# Nanobody variants against a DUF3870 domain-containing protein

The target is a DUF3870 domain-containing protein from Bacillota.

Target sequence: MIGLKEYSDDTVYFISYAKLPAEIPAGNLHKVVGLGLIINKETGIIEDSSCTLLTEEAKDFLKQILIGHNLHENGIEPLVEKVKRRYHGLAQKAICVALKGTYERYHAWKEENHIK

Starting nanobody sequence: EVQLVESGGGVVQPGGSLRLSCAASGFTGDIIIMYWYRQAAGIERELIASISYSGNPSYVDSVKGRFTISRDNSENTMYLQMNSLRAEDTGLYYCAARELLRGETTDYWGQGTLVTVSS

Computed backbone of the complex, before any changes:
């Protein structure tokens, strides 16, 4: 079977941003972390994620935490707790803030459009 | 080479049960989520259930309480236990898997297994 990366018509994308800690050595270009989620609006599962992190290992680690989680059944807090417990990088707090922000944008969008 | 092979489809009467299997092989990365889709004649393929690597399942409303998805990571096999089958469950059932490798995801599809619910 030939592999295809495809997101169904049931998915939506939301992203939110949060500031990195004041001690960021990289200068001005990456003062904020963006954390995006591709969410299946019918099931509530996170199907994919994006984050403005540089290393492939950090991207993989975050995807392993996020992908497969059901936002409708469990909300965002179990993910925030996993990141706090397991991701000890400089951006931990920013990732947690952006996760909550992305979830809140998704929830607000559902309310505005009368989606259950 | 990557392969997803479904099995377990067949003909059953309304109210009956079937258990579908999807055997995955040839993956280099981790299979971080697996899916069951179905397609009835003349209708777009629809997602019905998913299960993460850690075993967290999700379902659409039409199958909740009747279908159970499960996964055996040691055998790279996913199952769908289908109970209380109805005529509207008739269709071709596809397995799909998302591989995570080096920060990227890739999706793979099986060929499908036919389920027919008829009196």
């Amino acid at each position: 079977m030939i592999g295809l990366k495809e997101y169904s018509d049931d998915t939506v994308y939301f992203i939110s941003y949060a500031k990195l800690p004041a001690e960021i050595p990289a200068g001005n270009l990456h003062k904020v972390v963006g954390l995006g989620l591709i969410i299946n609006k019918e099931t509530g599962i996170i199907e994919d994620s994006s984050c403005t992190l540089l290393t492939e290992e950090a991207k993989d680690f975050l995807k392993q935490i996020l992908i497969g989680h059901n936002l409708h059944e469990n909300g965002i807090e179990p993910l925030v707790e996993k990141v706090k417990r397991r991701y000890h990088g400089l951006a931990q707090k920013a990732i947690c803030v952006a996760l909550k922000g992305t979830y809140e944008r998704y929830h607000a969008w559902k309310e505005e459009n009368h989606i259950k | 080479e990557v392969q997803l092979v479904e099995s377990g489809g067949g003909v059953v009467q309304p109210g009956g049960s079937l258990r579908l299997s999807c055997a995955a092989s040839g993956f280099t990365g981790d299979i971080i989520i697996m899916y069951w889709y179905r397609q009835a004649a003349g209708i777009e393929r629809e997602l019905i259930a998913s299960i993460s690597y850690s075993g967290n399942p999700s379902y659409v409303d039409s199958v909740k309480g009747r279908f159970t998805i499960s996964r055996d990571n040691s055998e790279n096999t996913m199952y769908l236990q289908m109970n209380s089958l109805r005529a509207e469950d008739t269709g071709l059932y596809y397995c799909a898997a998302r591989e995570l490798l080096r920060g990227e995801t890739t999706d793979y599809w099986g060929q499908g297994t036919l389920v027919t619910v008829s009196s």

All structures and binding effects here are computed, not measured.

## 1. L100Y/R102Y

With L100Y/R102Y in CDR3, predicted binding is weaker than for the starting design. Binder Leu100 originally rests against target Asp60 and Lys63, while Arg102 only grazes target Glu56 and Asp60. The variant has no reliable pose, so contacts cannot show which tyrosine is responsible.

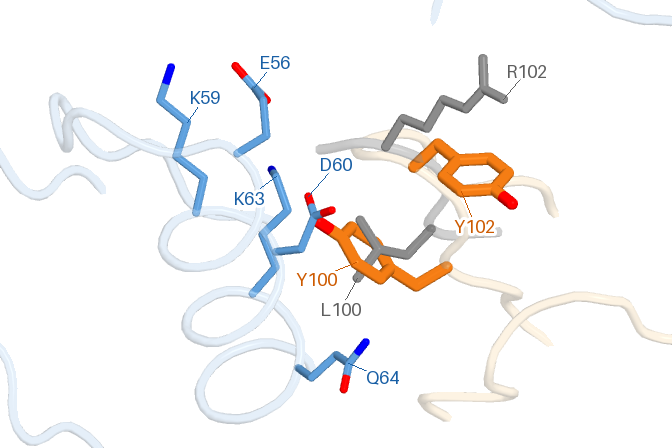
L100Y/R102Y near target Asp60 and Lys63, with old side chains gray, new ones orange and target residues blue. Here and below, any dashes link polar atoms that lie close in one sampled model; some don't hold up in repeat predictions, and the text doesn't count them.

## 2. D30R

D30R in CDR1 makes predicted binding much stronger, and this variant becomes the current lead. The aspartate's hydrogen bond to target Gln64 gives way to arginine packing, and binder Ile32 also reaches that glutamine. In CDR2, Asn56 gains a hydrogen bond to the backbone of target Gly68. Reversing the charge may suit this acid-rich target, although no new salt bridge appears.

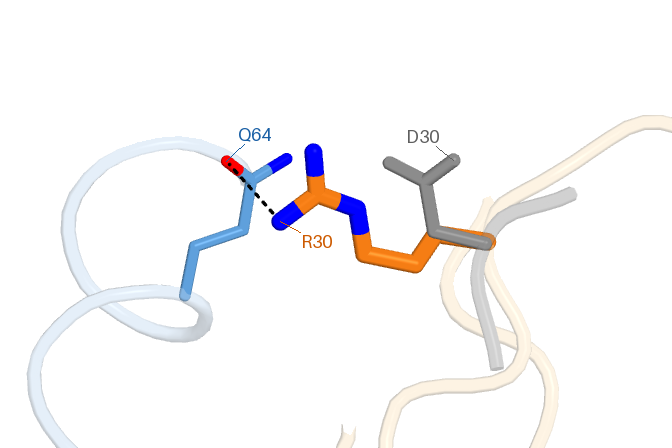
D30R beside target Gln64.

## 3. R30S/L100G

R30S/L100G is predicted to be strongly deleterious. Binder Ser30 hydrogen-bonds to target Gln64, much as aspartate did. Gly100 loses the leucine's packing against target Asp60 and Lys63 and may loosen CDR3. Either replacement could account for the decline.

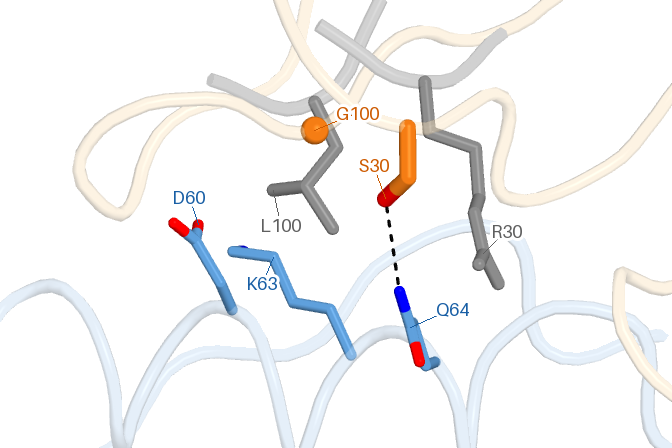
R30S/L100G with target Asp60, Lys63 and Gln64.

## 4. I33L

I33L in CDR1 is predicted to be neutral and is not kept. Isoleucine touches target Ile67, whereas leucine also reaches Ile45 and Glu47. Losses elsewhere, including the hydrogen bond from the binder's Gly103 backbone to target Asp60, may offset the wider packing.

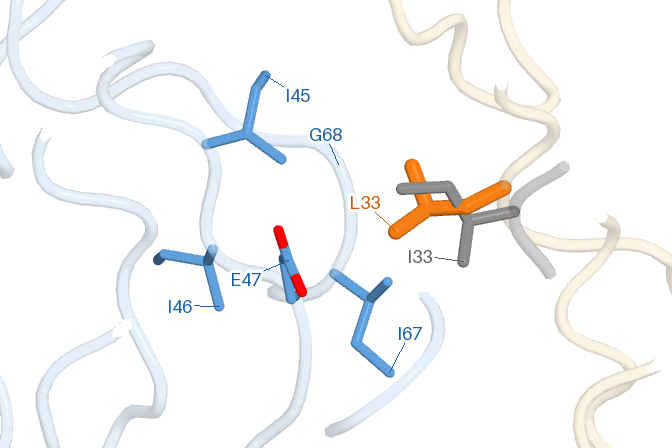
I33L among target Ile45, Glu47 and Ile67.

## 5. I32A/D107L

Predicted binding is stronger with I32A/D107L, and both replacements join the current lead. In CDR1, the smaller Ala32 keeps contact with target Ile67 but leaves Gln64. In CDR3, Asp107 touched target Lys5 and hydrogen-bonded to the Glu6 backbone. Leu107 instead lies against target Glu6 and pairs backbone to backbone with Leu4.

Binder Arg98 also gains a salt bridge to target Glu47. Removing a negative charge near target Glu6 plausibly helps, but the two replacements are not tested separately.

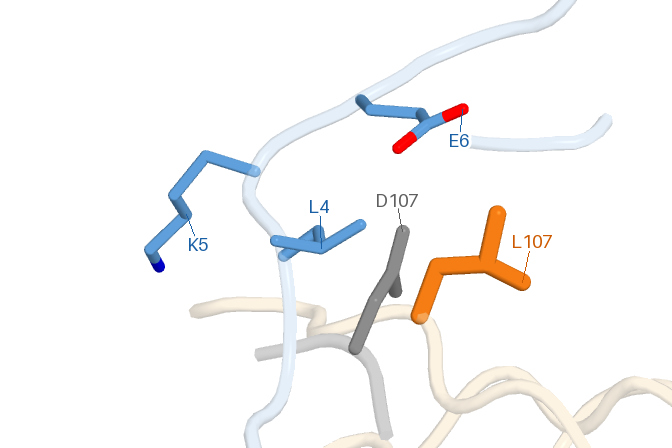
D107L alongside target Leu4, Lys5 and Glu6.

## 6. I33R/S52V

I33R/S52V gives much weaker predicted binding. In the current lead, Ile33 covers target Glu47, Ile67 and Gly68, and Ser52 in CDR2 sits against the same glycine. A long, charged arginine or a branched valine may crowd this patch, but the variant cannot be placed with confidence.

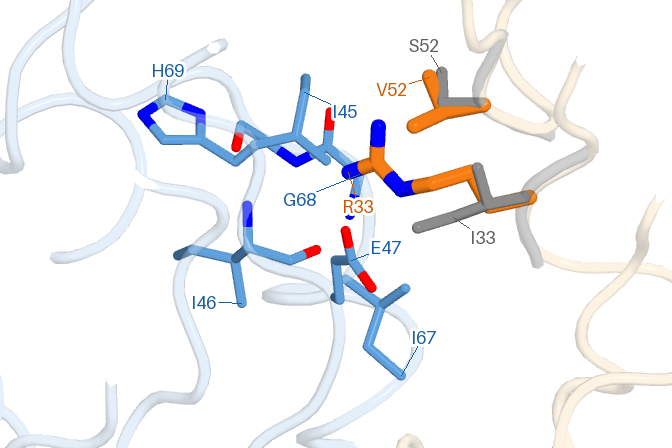
I33R/S52V overlaid on the earlier pose, near target Glu47, Ile67 and Gly68.

## 7. I33N/R98I

Predicted binding falls sharply with I33N/R98I. Binder Arg98 in CDR3 had paired with target Glu47, leaned on Tyr7 and hydrogen-bonded to the Glu6 backbone. An isoleucine side chain can make neither polar interaction, while Asn33 puts an amide where the binder had hydrophobic packing. Without a dependable pose, both explanations remain tentative.

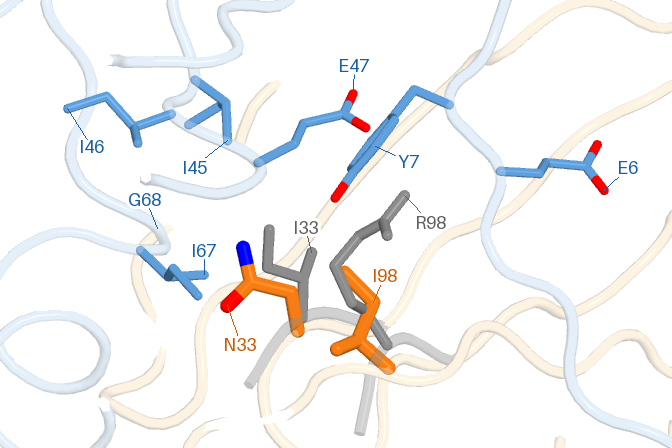
I33N/R98I on the earlier pose, with target Glu6, Tyr7, Glu47 and Ile67.

## 8. S58M/E104D

The pair S58M/E104D is predicted to be highly deleterious. In the current lead, Ser58 in CDR2 touches target Ile45, and Glu104 in CDR3 forms a salt bridge with target Lys5. Aspartate keeps the charge but may lack the reach, and methionine may fit poorly. The variant's binding geometry is too uncertain to tell.

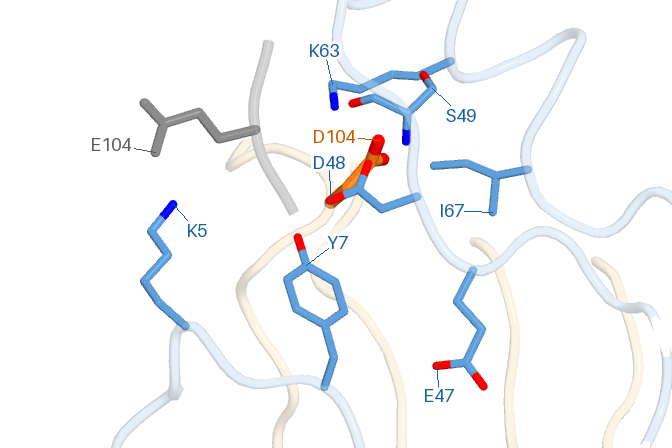
E104D superimposed on the earlier pose, near target Lys5, Asp48 and Lys63.

## 9. S58L

S58L alone leaves predicted binding much weaker. The side chain shifts from target Ile45 to Thr43 and Asn70. Binder Ala32 loses target Ile67, and binder Tyr35 loses its hydrogen bond to target Glu47. Leucine may therefore disturb how CDR1 sits in this background.

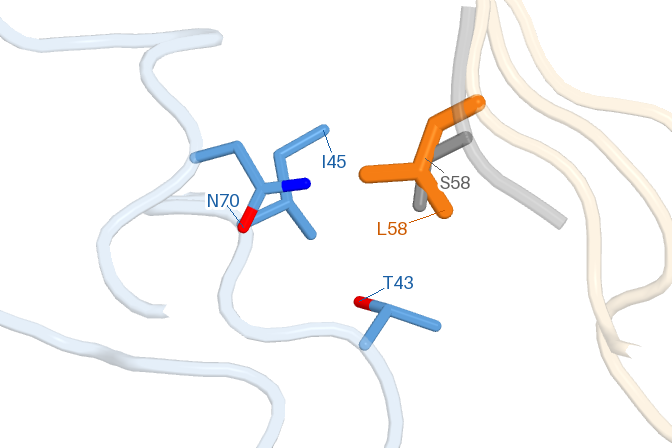
S58L with target Thr43, Ile45 and Asn70.

## 10. I33Y/S58V

For I33Y/S58V, predicted binding is far weaker. No trustworthy pose emerges. Tyrosine may be too bulky for the space binder Ile33 fills against target Glu47, Ile67 and Gly68, though this variant alone cannot exclude an effect of the valine.

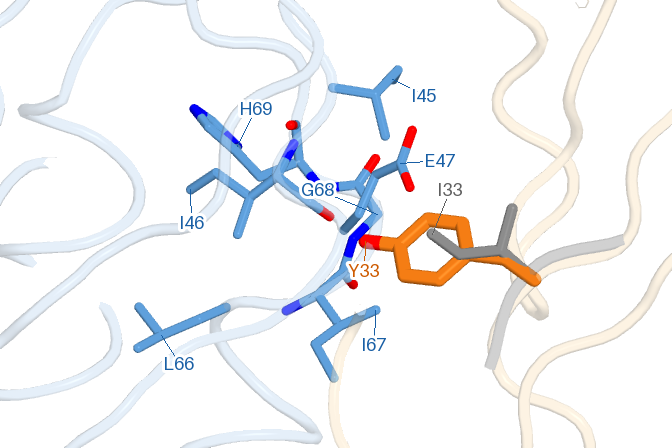
I33Y placed on the earlier pose, among target Glu47, Ile67 and Gly68.

## 11. I33L/S58V

I33L/S58V is predicted to be beneficial and becomes the current lead. Binder Leu33 keeps the isoleucine's contacts and adds target Ile45. Val58 retains the serine's contact with that residue and adds target Thr43, so two aliphatic side chains now share one hydrophobic patch.

Variant 10 differs only at position 33, which implicates its tyrosine. Because I33L was neutral earlier, the present gain may come from valine, the pairing or the changed background.

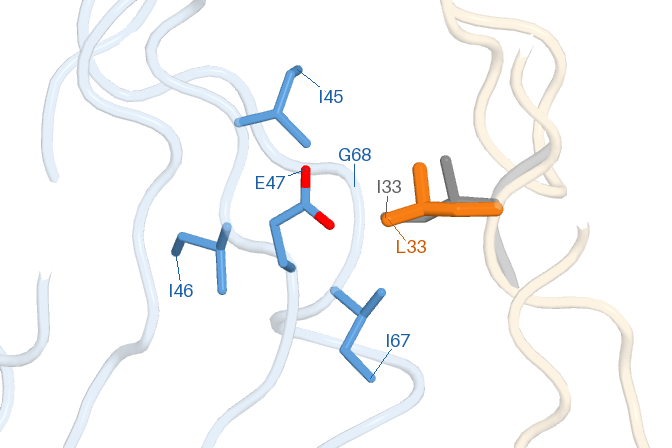
I33L against target Ile45, Glu47, Ile67 and Gly68.

## 12. S52H/T105R

A large drop in predicted binding follows S52H/T105R. In the current lead, Thr105 in CDR3 hydrogen-bonds to target Asp48 and, through its backbone, to target Lys5, while Ser52 abuts target Gly68. Both sites may need small side chains, but no reliable pose confirms this.

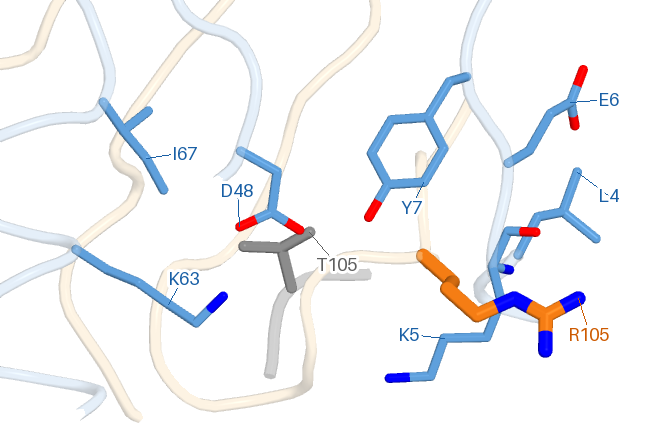
T105R overlaid on the earlier pose, near target Lys5 and Asp48.

## 13. L107Y

L107Y leaves predicted binding essentially unchanged, so leucine stays. Tyrosine preserves the backbone pairing with target Leu4 and adds packing against Leu4 and Glu6, but binder Thr106 loses its contacts with target Leu4 and Lys5. The gains and losses appear to cancel.

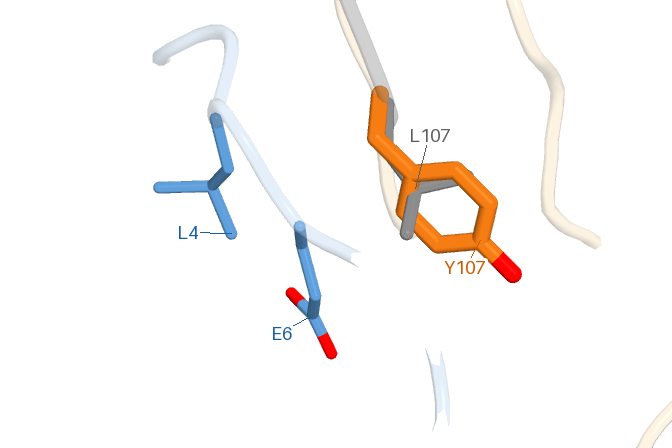
L107Y beside target Leu4 and Glu6.

## 14. L33Y/E104Y

L33Y/E104Y is predicted to be strongly deleterious, and its pose is uncertain. Binder Leu33 had fitted against target Ile45, Glu47, Ile67 and Gly68, whereas Glu104 now only skims target Lys5, Asp60 and Lys63 in the current lead. Given variant 10, Tyr33 is the likelier cause, though it is not isolated here.

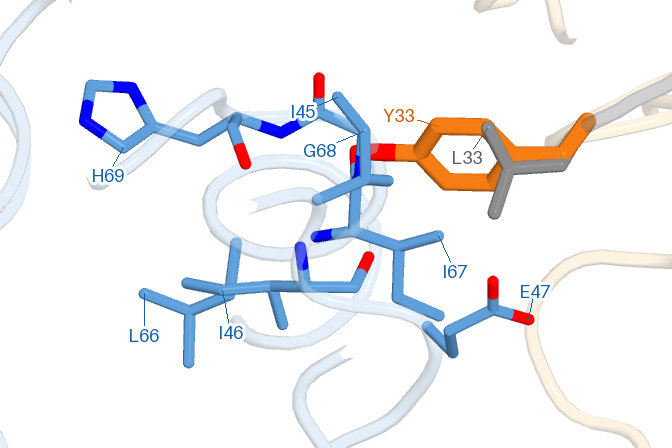
L33Y on the earlier pose, with target Ile45, Glu47 and Ile67.

## 15. V58W/L107Y

The predicted effect of V58W/L107Y is neutral, and the current lead stands. Binder Trp58 contacts target Thr43 and Ile45 as valine does, and the tyrosine behaves as in variant 13. Since tryptophan is tolerated, size alone seems not to explain the S58L result. Keeping contact with target Ile45, or having binder Leu33 present, may matter more.

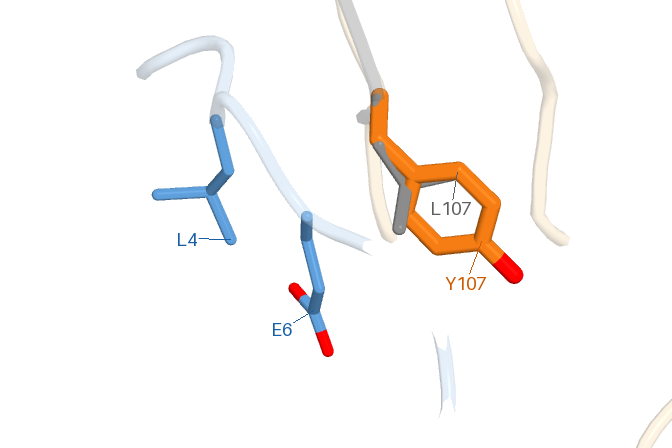
L107Y with target Leu4 and Glu6.

## 16. Y35N/L100N

Predicted binding is weaker with Y35N/L100N. Tyr35 in CDR1 both touches and hydrogen-bonds to target Glu47, while the shorter asparagine makes no lasting contact. Binder Leu100 spans Asp60, Lys63 and Gln64 on a target helix, but its replacement keeps only Lys63. Both losses may contribute.

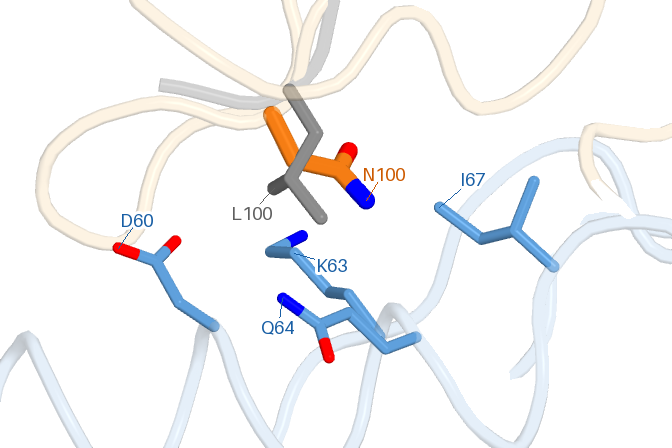
L100N facing target Asp60, Lys63 and Gln64.

## 17. R98S

R98S on its own makes predicted binding much weaker. Serine keeps none of the arginine's contacts with target Glu6, Tyr7 and Glu47. Binder Tyr35 also loses its hydrogen bond to target Glu47, and binder Val2 and Ser52 lose contacts with target Met1 and Gly68, respectively. This suggests that arginine anchors the wider interface.

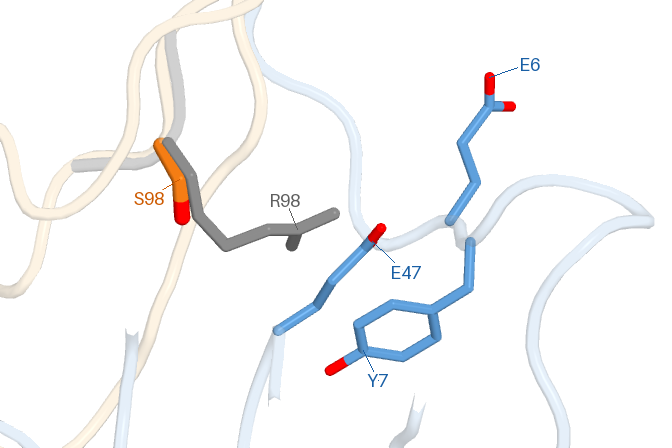
R98S near target Glu6, Tyr7 and Glu47.

## The final design and what the target favors

Variant 11 is the best overall. It carries D30R/I32A/I33L/S58V/D107L, has a confidently modelled interface, and is predicted to bind much more strongly than the start.

Final sequence: EVQLVESGGGVVQPGGSLRLSCAASGFTGRIALMYWYRQAAGIERELIASISYSGNPVYVDSVKGRFTISRDNSENTMYLQMNSLRAEDTGLYYCAARELLRGETTLYWGQGTLVTVSS

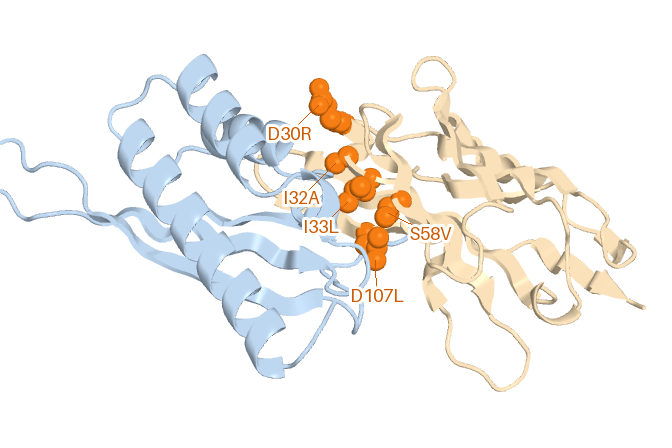
The final complex, with the target pale blue, the binder pale orange and side chains that differ from the start as orange spheres.

The predictions favor a binder that engages target Glu47 through an Arg98 salt bridge, probably supported by Tyr35. Next to this polar anchor, aliphatic binder residues Leu33 and Val58 cover the patch around target Ile45 and Ile67. Along the target helix, arginine is preferred to aspartate at binder position 30, and Leu100 supplies packing. Binder residues 105 to 108 follow the target's N-terminal segment, where leucine or tyrosine at binder position 107 maintains the backbone pairing.

The predictions argue most clearly against removing the binder's Arg98, placing tyrosine at 33, or combining Leu58 with Ile33. Polar residues at 33, larger ones at 52 or 105, and the loss of Tyr35 or Leu100 also look unfavorable, though that evidence comes only from paired replacements.